# Fitting a nanobody to an FeS-binding protein

How does a binder grip a surface that is both greasy and charged? On this FeS-binding protein from Planctomycetota, the strands set hydrophobic side chains among acids and bases, with flexible-looking loops alongside. Covering the nonpolar parts releases water, but burying a charge without a partner costs energy.

The target, possibly one domain of a larger protein: MSPRKFFCTFPQERISEPIISHTLGEKFGVVPNIRAASIDDAVALVAVEIEGDPEQIEKAVAYLVEKGVKVEEMAADGENPSA

The starting nanobody: QVQLVESGGGLVQAGGSLRLSCAASGSISNAYLLGWYRQAPGKQRELVAVILGRHPREYADSVEGRSTISSDNAKNTVYLQLSSLKPEDTAVYYCNARLLDRSDYYRFEGYWGQGTQVTVSS

Modelled complex:
Amino acid sequence: MSPRKFFCTFPQERISEPIISHTLGEKFGVVPNIRAASIDDAVALVAVEIEGDPEQIEKAVAYLVEKGVKVEEMAADGENPSA
Amino acid sequence: QVQLVESGGGLVQAGGSLRLSCAASGSISNAYLLGWYRQAPGKQRELVAVILGRHPREYADSVEGRSTISSDNAKNTVYLQLSSLKPEDTAVYYCNARLLDRSDYYRFEGYWGQGTQVTVSS
């Protein structure tokens, strides 16, 4: 099962919450793998690959959006992103 | 390396307006984040306004309705228009750019300017 790639931007008030490191796995049974991050006192930008059941990945993304996280799905390795 | 230089700050009376500019030394057309932040003495740096990818522009509640962020990629410049200025807007205003090369998804380059002082007198 190929992981789906996301670029997430966390607002300042969400930087300290363990959403990726804990909550996504607990609530949705998905496995997030953080690949890169650019974090300071103002914003966190995180490149994360999420593995799991496709329906649960969709729910995890919806949860991120509900929490104010800006999410952009990136192309899989060697593929162009769909429109 | 990209350098960011803010300008347009200064002393202004309450109710006035300012336009802040942030000139970049290189292209910002691929920027994922272009933003303005501010820091008053003794406070944490806080968001004022941000252009973030393809998402709608975001503004802090404290400036919603009286600020506009924009960019001019041909000039490599980001702007912040502030109106109805209040003494509480007094701060150093910083420009931030985070560049993402989408061909190298795992690479971010982040830059802050040196800041420009805005002082609002009552």

Numbering is sequential along each chain, rather than by an antibody scheme. All structures and binding outcomes here are computed, and none has been tested experimentally. Substitutions are always in the binder, and each trial is compared with the template, the best design so far.

## 1. Positions 32 and 106

Problem: Does Y32K+Y106W hurt binding?

Solution: No, it is predicted to help. In CDR3, Trp106 gives up tyrosine's hydrogen bond to target Glu49 but spreads from Arg35 onto Lys5, Ala47 and Met74, plausibly burying more surface. In CDR1, Lys32 touches target Phe7 as tyrosine did. The pose shifts, and neither substitution can claim sole credit. This becomes the template.

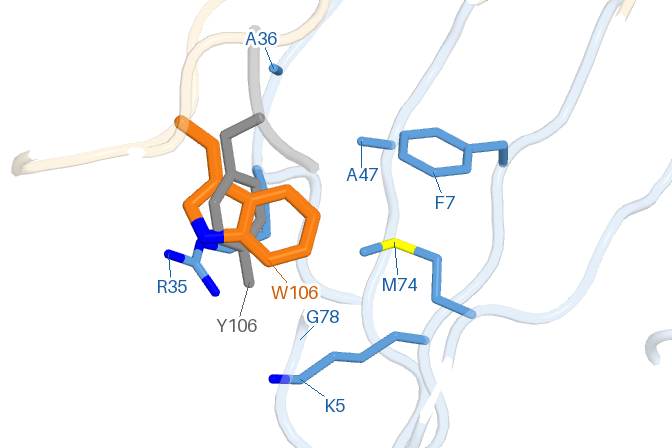
Y106W near Lys5, Arg35, Ala47 and Met74, with the old side chain gray, the new one orange and target residues blue. The close-ups each come from a single predicted structure, whose polar contacts are dashed; the text goes by what most predictions agree on, which may be fewer bonds.

## 2. Positions 55 and 109

Problem: Should H55T+E109D raise or lower binding?

Solution: Lower it sharply, by prediction. CDR2's His55 rests against target Lys70, while Glu109 has no steady partner. Threonine may be too short to replace the ring, but the variant cannot be placed reliably, so the cause is uncertain.

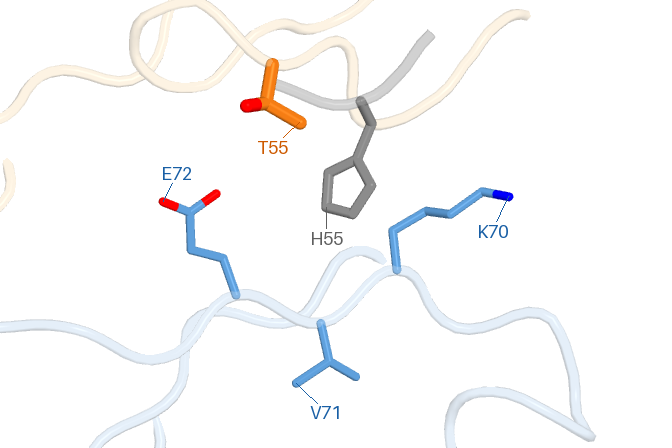
H55T beside target Lys70, Val71 and Glu72.

## 3. Positions 30 and 100

Problem: Does N30L+L100D improve binding?

Solution: No, predicted binding is far worse, with no dependable pose. Asn30 only grazes the target's tail, whereas Leu100 lies against target Phe7. A carboxylate beside that aromatic ring is the likelier offender.

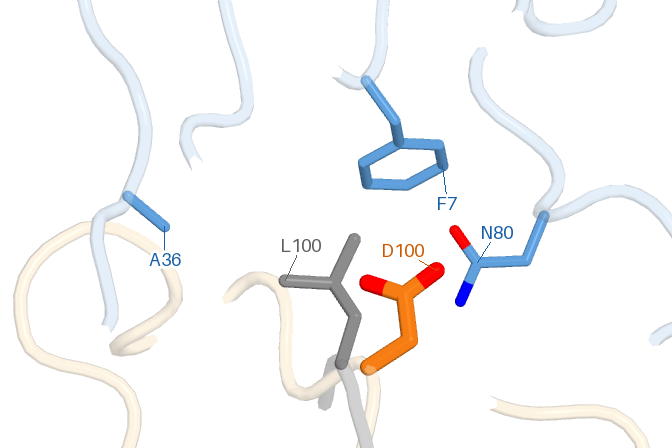
L100D, overlaid on the earlier pose, near target Phe7 and Ala36.

## 4. Positions 52 and 98

Problem: Does L52F+R98K disrupt association?

Solution: Yes, severely in the model, which finds no convincing arrangement. Arg98 hydrogen-bonds to target Ser38, pairs with Asp40 and leans on Leu45. Lysine keeps the charge but lacks arginine's spread of hydrogen-bond donors. Phenylalanine may also crowd Leu52's place against target Thr9.

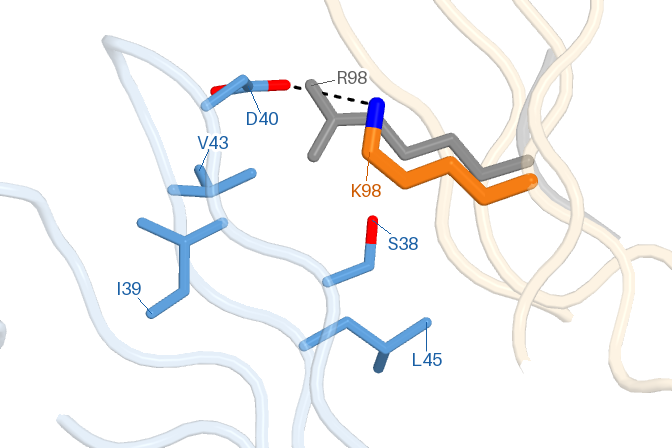
R98K among target Ser38, Asp40 and Leu45.

## 5. Positions 30 and 52

Problem: Does N30W+L52Y leave binding unchanged?

Solution: No, predicted binding plunges and the pose is unresolved. A second aromatic replacement for Leu52 suggests limited room by target Thr9, although the bulky tryptophan at peripheral position 30 could also be responsible.

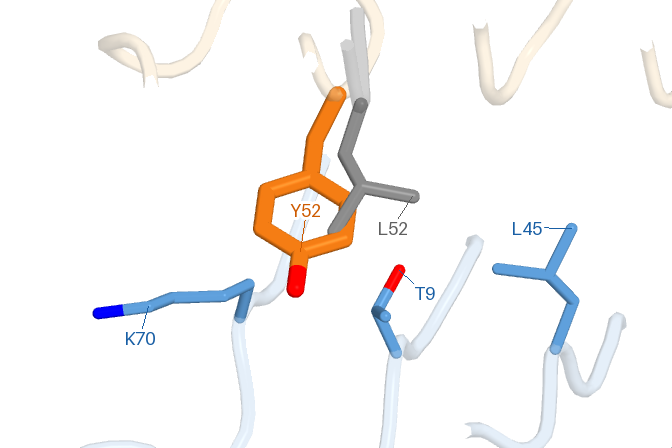
L52Y near target Thr9, Leu45 and Lys70.

## 6. Positions 32 and 102

Problem: Does K32L+R102E hold the target more tightly?

Solution: Seemingly not; its modelled grip loosens, and its placement is uncertain. Lys32 lies against target Phe7, while Arg102 brushes Met74 and Asn80. Both substitutions remove positive charge near an acidic stretch of the target, which may explain the loss.

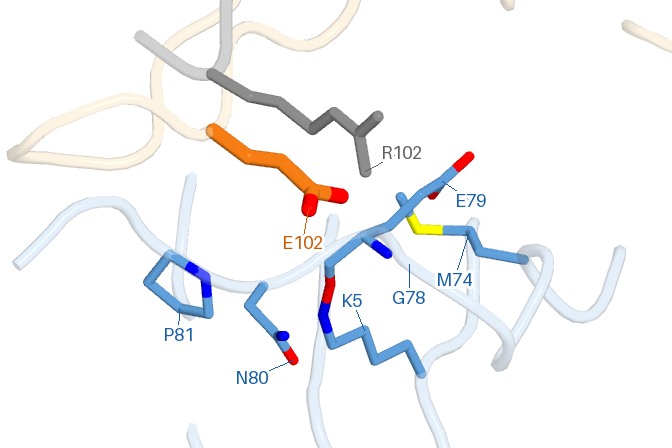
R102E near target Met74, Glu79 and Asn80.

## 7. Positions 99, 102 and 108

Problem: Will binding suffer with L99F+R102M+F108I?

Solution: No, it is expected to improve. Met102 settles against target Gly78 and Glu79. Ile108 keeps phenylalanine's contacts with target Phe7, Ala36, Ala37, Ser38 and Leu45, and position 99 still has no steady partner. Binder Leu100 now reaches Ala47 and Met74, and Trp106 reaches Glu49, suggesting that CDR3 seats more closely. All three substitutions enter the template.

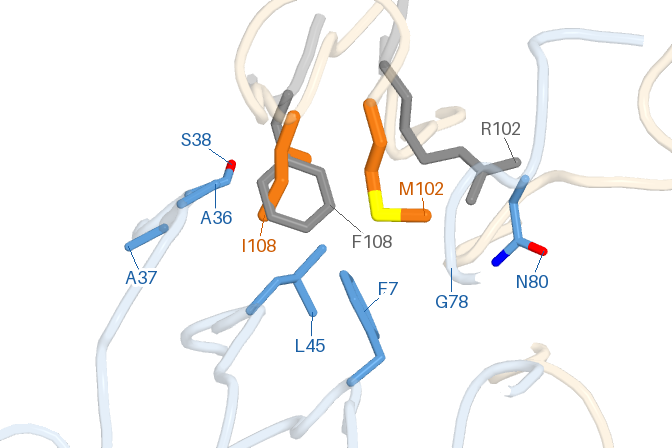
F108I and R102M with target Phe7, Ser38, Leu45 and Gly78.

## 8. Positions 32, 102 and 108

Problem: Which way does K32E+M102R+I108F move binding?

Solution: Steeply down, in the prediction. Glu32 still touches target Phe7 but forfeits the salt bridge that Lys32 makes to Glu72 in this template, bringing like charges together. Arg102 moves from target Gly78 and Glu79 to Met74, and binder Leu100 loses Ala47. Phe108 touches the same residues as isoleucine.

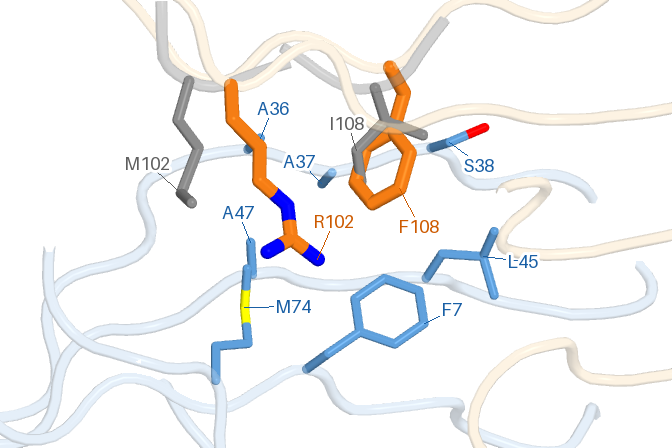
I108F and M102R with target Phe7, Leu45, Ala47 and Met74.

## 9. Positions 32 and 102

Problem: Does K32E+M102R improve binding?

Solution: No, it too is predicted to be far worse, so the loss does not require Phe108. Arg102 forms a salt bridge to target Glu72, yet position 32's bridge is gone, and binder Leu100 and Trp106 lose Ala47 and Glu49 respectively. A replacement ion pair apparently cannot compensate.

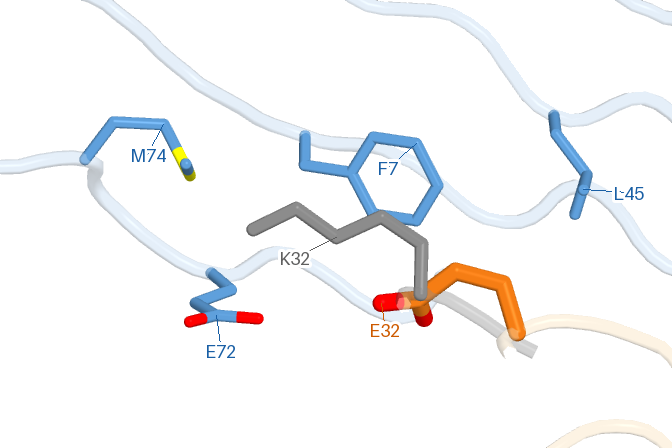
K32E near target Phe7 and Glu72.

## 10. Positions 98 and 106

Problem: Does R98Y+W106V disturb the complex?

Solution: Yes, predicted association is much weaker. Tyr98 reaches target Asp40, but a neutral hydrogen bond replaces the salt bridge. Val106 touches only target Arg35 and Ala36, abandoning Lys5, Ala47, Glu49 and Met74. Lost charge pairing and lost coverage could both contribute.

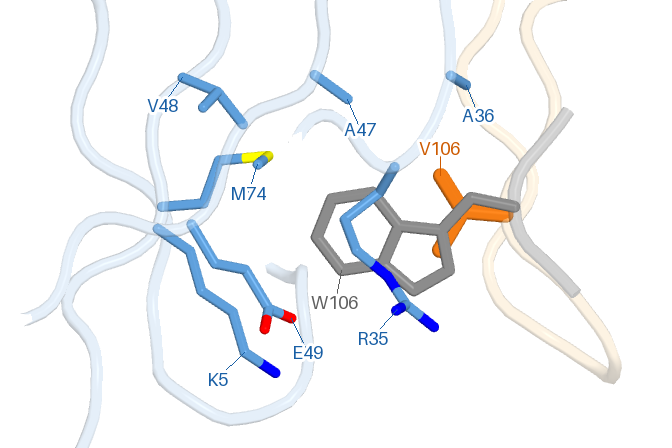
W106V near target Lys5, Arg35, Ala36 and Met74.

## 11. Positions 30 and 58

Problem: Is binding unaffected by N30Y+E58Y?

Solution: No, computed binding falls heavily, without a trustworthy pose. Asn30 has no steady partner, but CDR2's Glu58 pairs with target Lys70. Tyrosine cannot supply that negative charge, which makes E58Y the natural suspect.

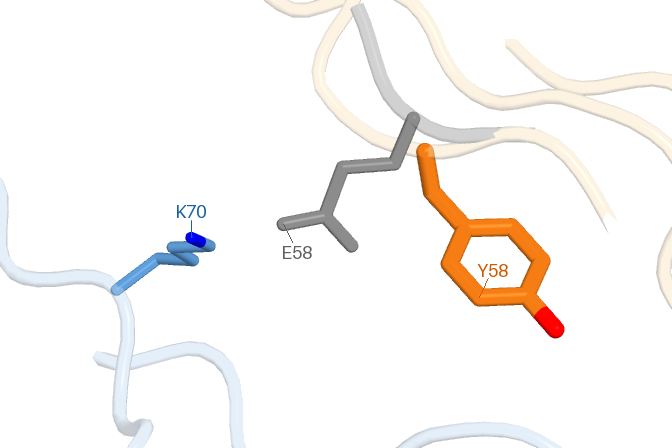
E58Y, overlaid on the earlier pose, beside target Lys70.

## 12. Positions 53, 100 and 106

Problem: Does G53Y+L100F+W106S tighten the grip?

Solution: Seemingly not; predicted binding weakens. Tyr53 gains target Glu72 and Phe100 keeps leucine's partners, but little Ser106 only skims Arg35 and Ala36. In a shifted pose, binder Tyr105 takes over target Lys5, Arg35 and Glu49, perhaps cushioning the loss of tryptophan, while Glu58 parts from Lys70.

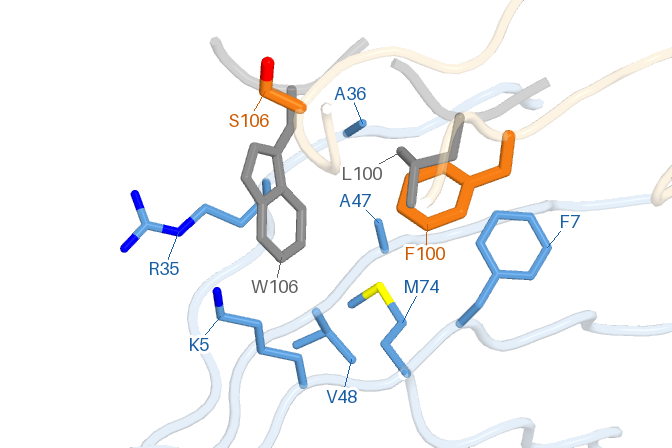
W106S and L100F with target Phe7, Arg35, Ala47 and Met74.

## 13. Positions 30, 53 and 100

Problem: Does N30R+G53A+L100E harm binding?

Solution: Yes, greatly, by prediction. Positions 30 and 53 make no steady contact before or after. Glu100 keeps target Phe7 but loses Ala47 and Met74, the pose moves, and binder Glu58 again loses Lys70. As with aspartate, an acid seems ill suited to this nonpolar patch.

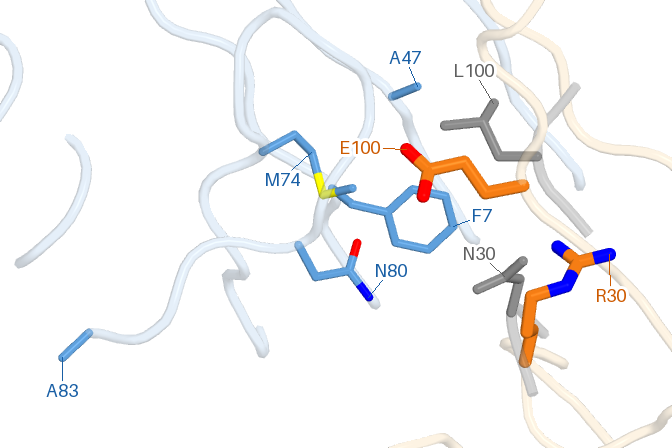
L100E and N30R with target Phe7, Ala47, Met74 and Ala83.

## 14. Positions 55 and 102

Problem: Would H55R+M102R raise or lower binding?

Solution: Lower it greatly, the model says. Arg55 preserves histidine's contact with target Lys70 and its hydrogen bond to the Val71 backbone, though it brings positive charges together. Arg102 only grazes target Glu79. Binder Leu100 loses Ala47, as it does each time Arg102 returns, hinting that methionine seats the loop better.

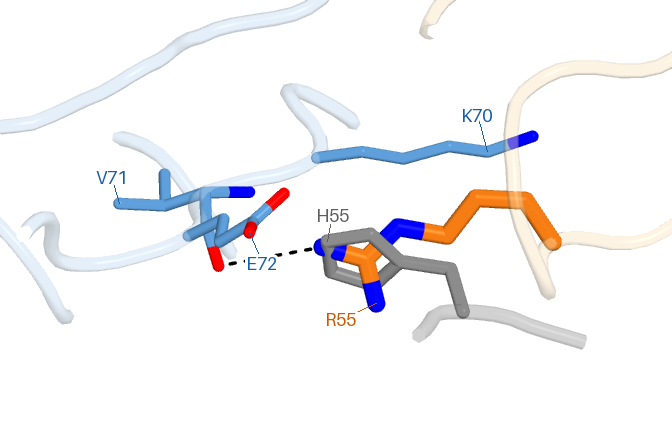
H55R beside target Lys70, Val71 and Glu72.

## 15. Positions 53 and 56

Problem: Does G53P+P56Y improve binding?

Solution: Yes, in the prediction. Neither original residue touches the target steadily. Now Pro53 meets target Phe7, Pro81 and Ser82, and Tyr56 takes over Lys70 from binder His55. The pose shifts, and binder Ser29, Ala31 and Lys32 form hydrogen bonds with the target's tail, Pro81 to Ala83, while Lys32 releases Glu72. Proline's rigid ring may shape CDR2 to receive that tail, though its effect is not isolated. This is the new template.

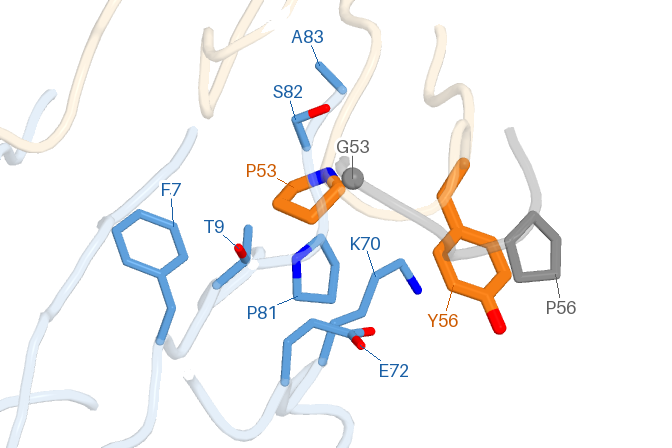
G53P and P56Y with target Phe7, Lys70, Pro81 and Ser82.

## 16. Positions 34 and 106

Problem: Does L34E+W106F disrupt association?

Solution: Yes, the modelled loss is large. Glu34 loses leucine's contact with target Ala83, and Phe106 holds none of tryptophan's partners. The pose changes and CDR1's hydrogen bonds to the tail disappear. An acid may be unwelcome by the chain's terminal carboxylate, so we cannot blame the smaller ring alone.

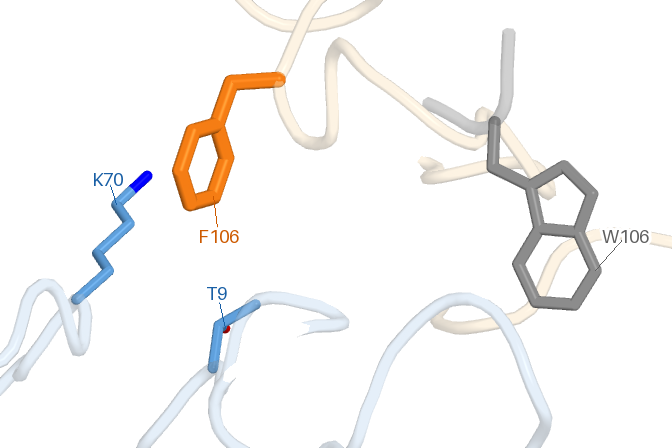
W106F, with the old binder overlaid on the new pose, near target Thr9 and Lys70.

## 17. Positions 33, 51 and 55

Problem: Does L33V+I51F+H55N leave binding as it is?

Solution: No, predicted binding drops steeply. Val33 still touches target Leu45, but Phe51 and Asn55 lose the hold that isoleucine and histidine have on Ala83, including histidine's hydrogen bond to its backbone. CDR1 also releases the tail. Binder Lys32 regains Glu72, apparently too little in return.

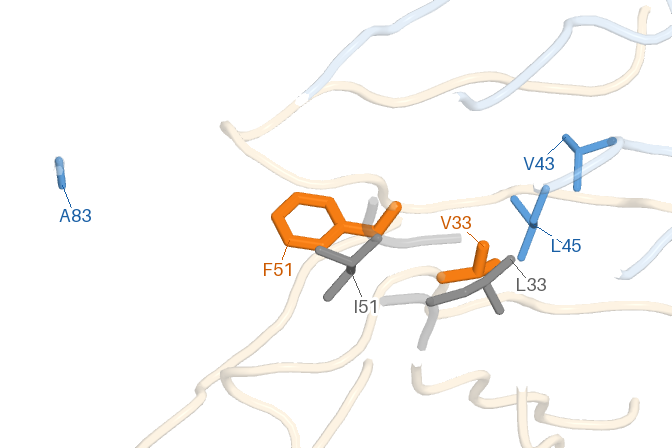
L33V and I51F with target Val43, Leu45 and Ala83.

## 18. Positions 32, 52 and 54

Problem: Does K32T+L52R+R54G hold on more tightly?

Solution: Seemingly not; its computed grip is far looser. Thr32 keeps target Phe7 but loses the hydrogen bond to Pro81. Gly54 gives up arginine's links to target Glu72, Pro81 and Ser82. Arg52 picks up the Glu72 salt bridge while leaving Thr9 and Lys70. In this shifted pose, lost tail contacts probably outweigh the rescued charge pair.

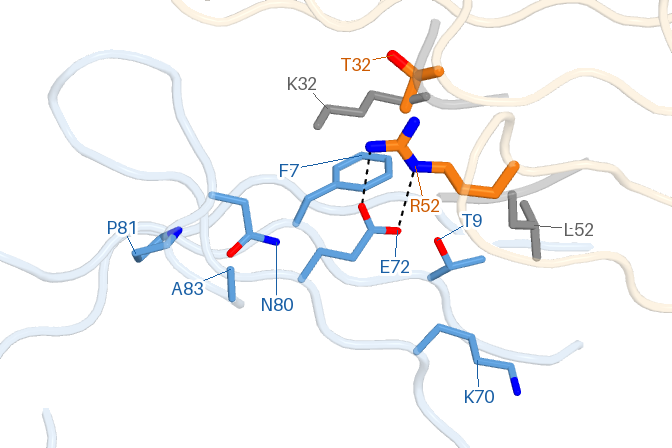
L52R and K32T with target Phe7, Thr9, Glu72 and Pro81.

## 19. Positions 32 and 53

Problem: Does restoring two starting residues, K32Y+P53G, hurt binding?

Solution: Yes, predicted binding suffers badly. Tyr32 keeps target Phe7 but not the bond to Pro81, and Gly53 merely brushes Glu72. Binder Ser29, Ala31 and Leu34 lose the tail too. Tyr56 remains, so it apparently cannot secure that arrangement with both of these reversed.

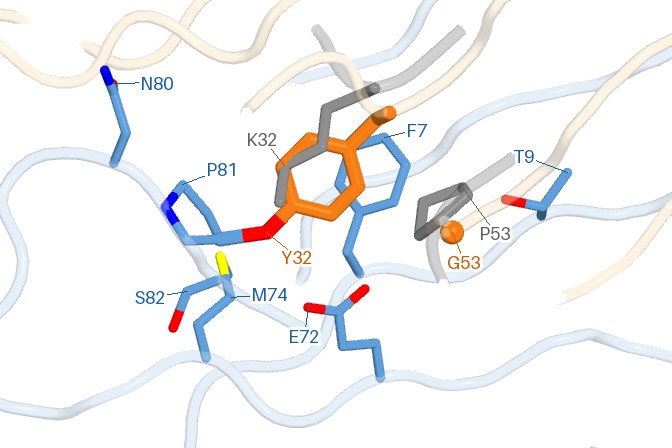
K32Y and P53G with target Phe7, Glu72, Pro81 and Ser82.

## What this target wants

The best design comes from trial 15 and carries Y32K+G53P+P56Y+L99F+R102M+Y106W+F108I. It is predicted to bind far better than the start, with a confidently modelled interface.

Its sequence: QVQLVESGGGLVQAGGSLRLSCAASGSISNAKLLGWYRQAPGKQRELVAVILPRHYREYADSVEGRSTISSDNAKNTVYLQLSSLKPEDTAVYYCNARFLDMSDYWRIEGYWGQGTQVTVSS

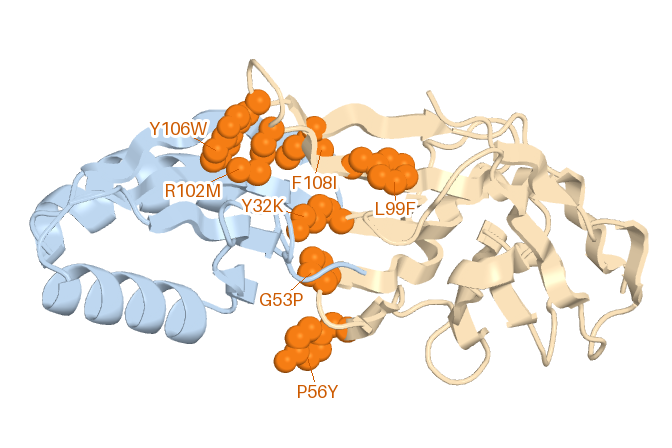
The final complex, with the target pale blue, the binder pale orange and side chains that differ from the start as orange spheres.

Because every trial combines substitutions, preferences at single positions are inferences. The predictions favor a hydrophobic CDR3: Leu100 and Ile108 around target Phe7, Met102 by Met74, and a broad Trp106 reaching from Lys5 and Arg35 to Ala47 and Met74. Around it they favor matched charges, with binder Arg98 against target Asp40, Arg54 against Glu72 and Glu58 against Lys70. Binder Leu52 and Tyr56 add cover over Lys70.

They also favor holding the target's tail with binder Lys32, Leu34, Ile51, Pro53 and His55, supported by backbone hydrogen bonds. If the real chain continues past Ala83, those contacts may differ.

The modelled outcomes argue against acids at binder positions 32, 34 and 100, aromatics at 52, smaller residues at 106, a return to arginine at 102 and any of the tested replacements for Arg98. Above all, they discourage trading broad contact for a lone new salt bridge.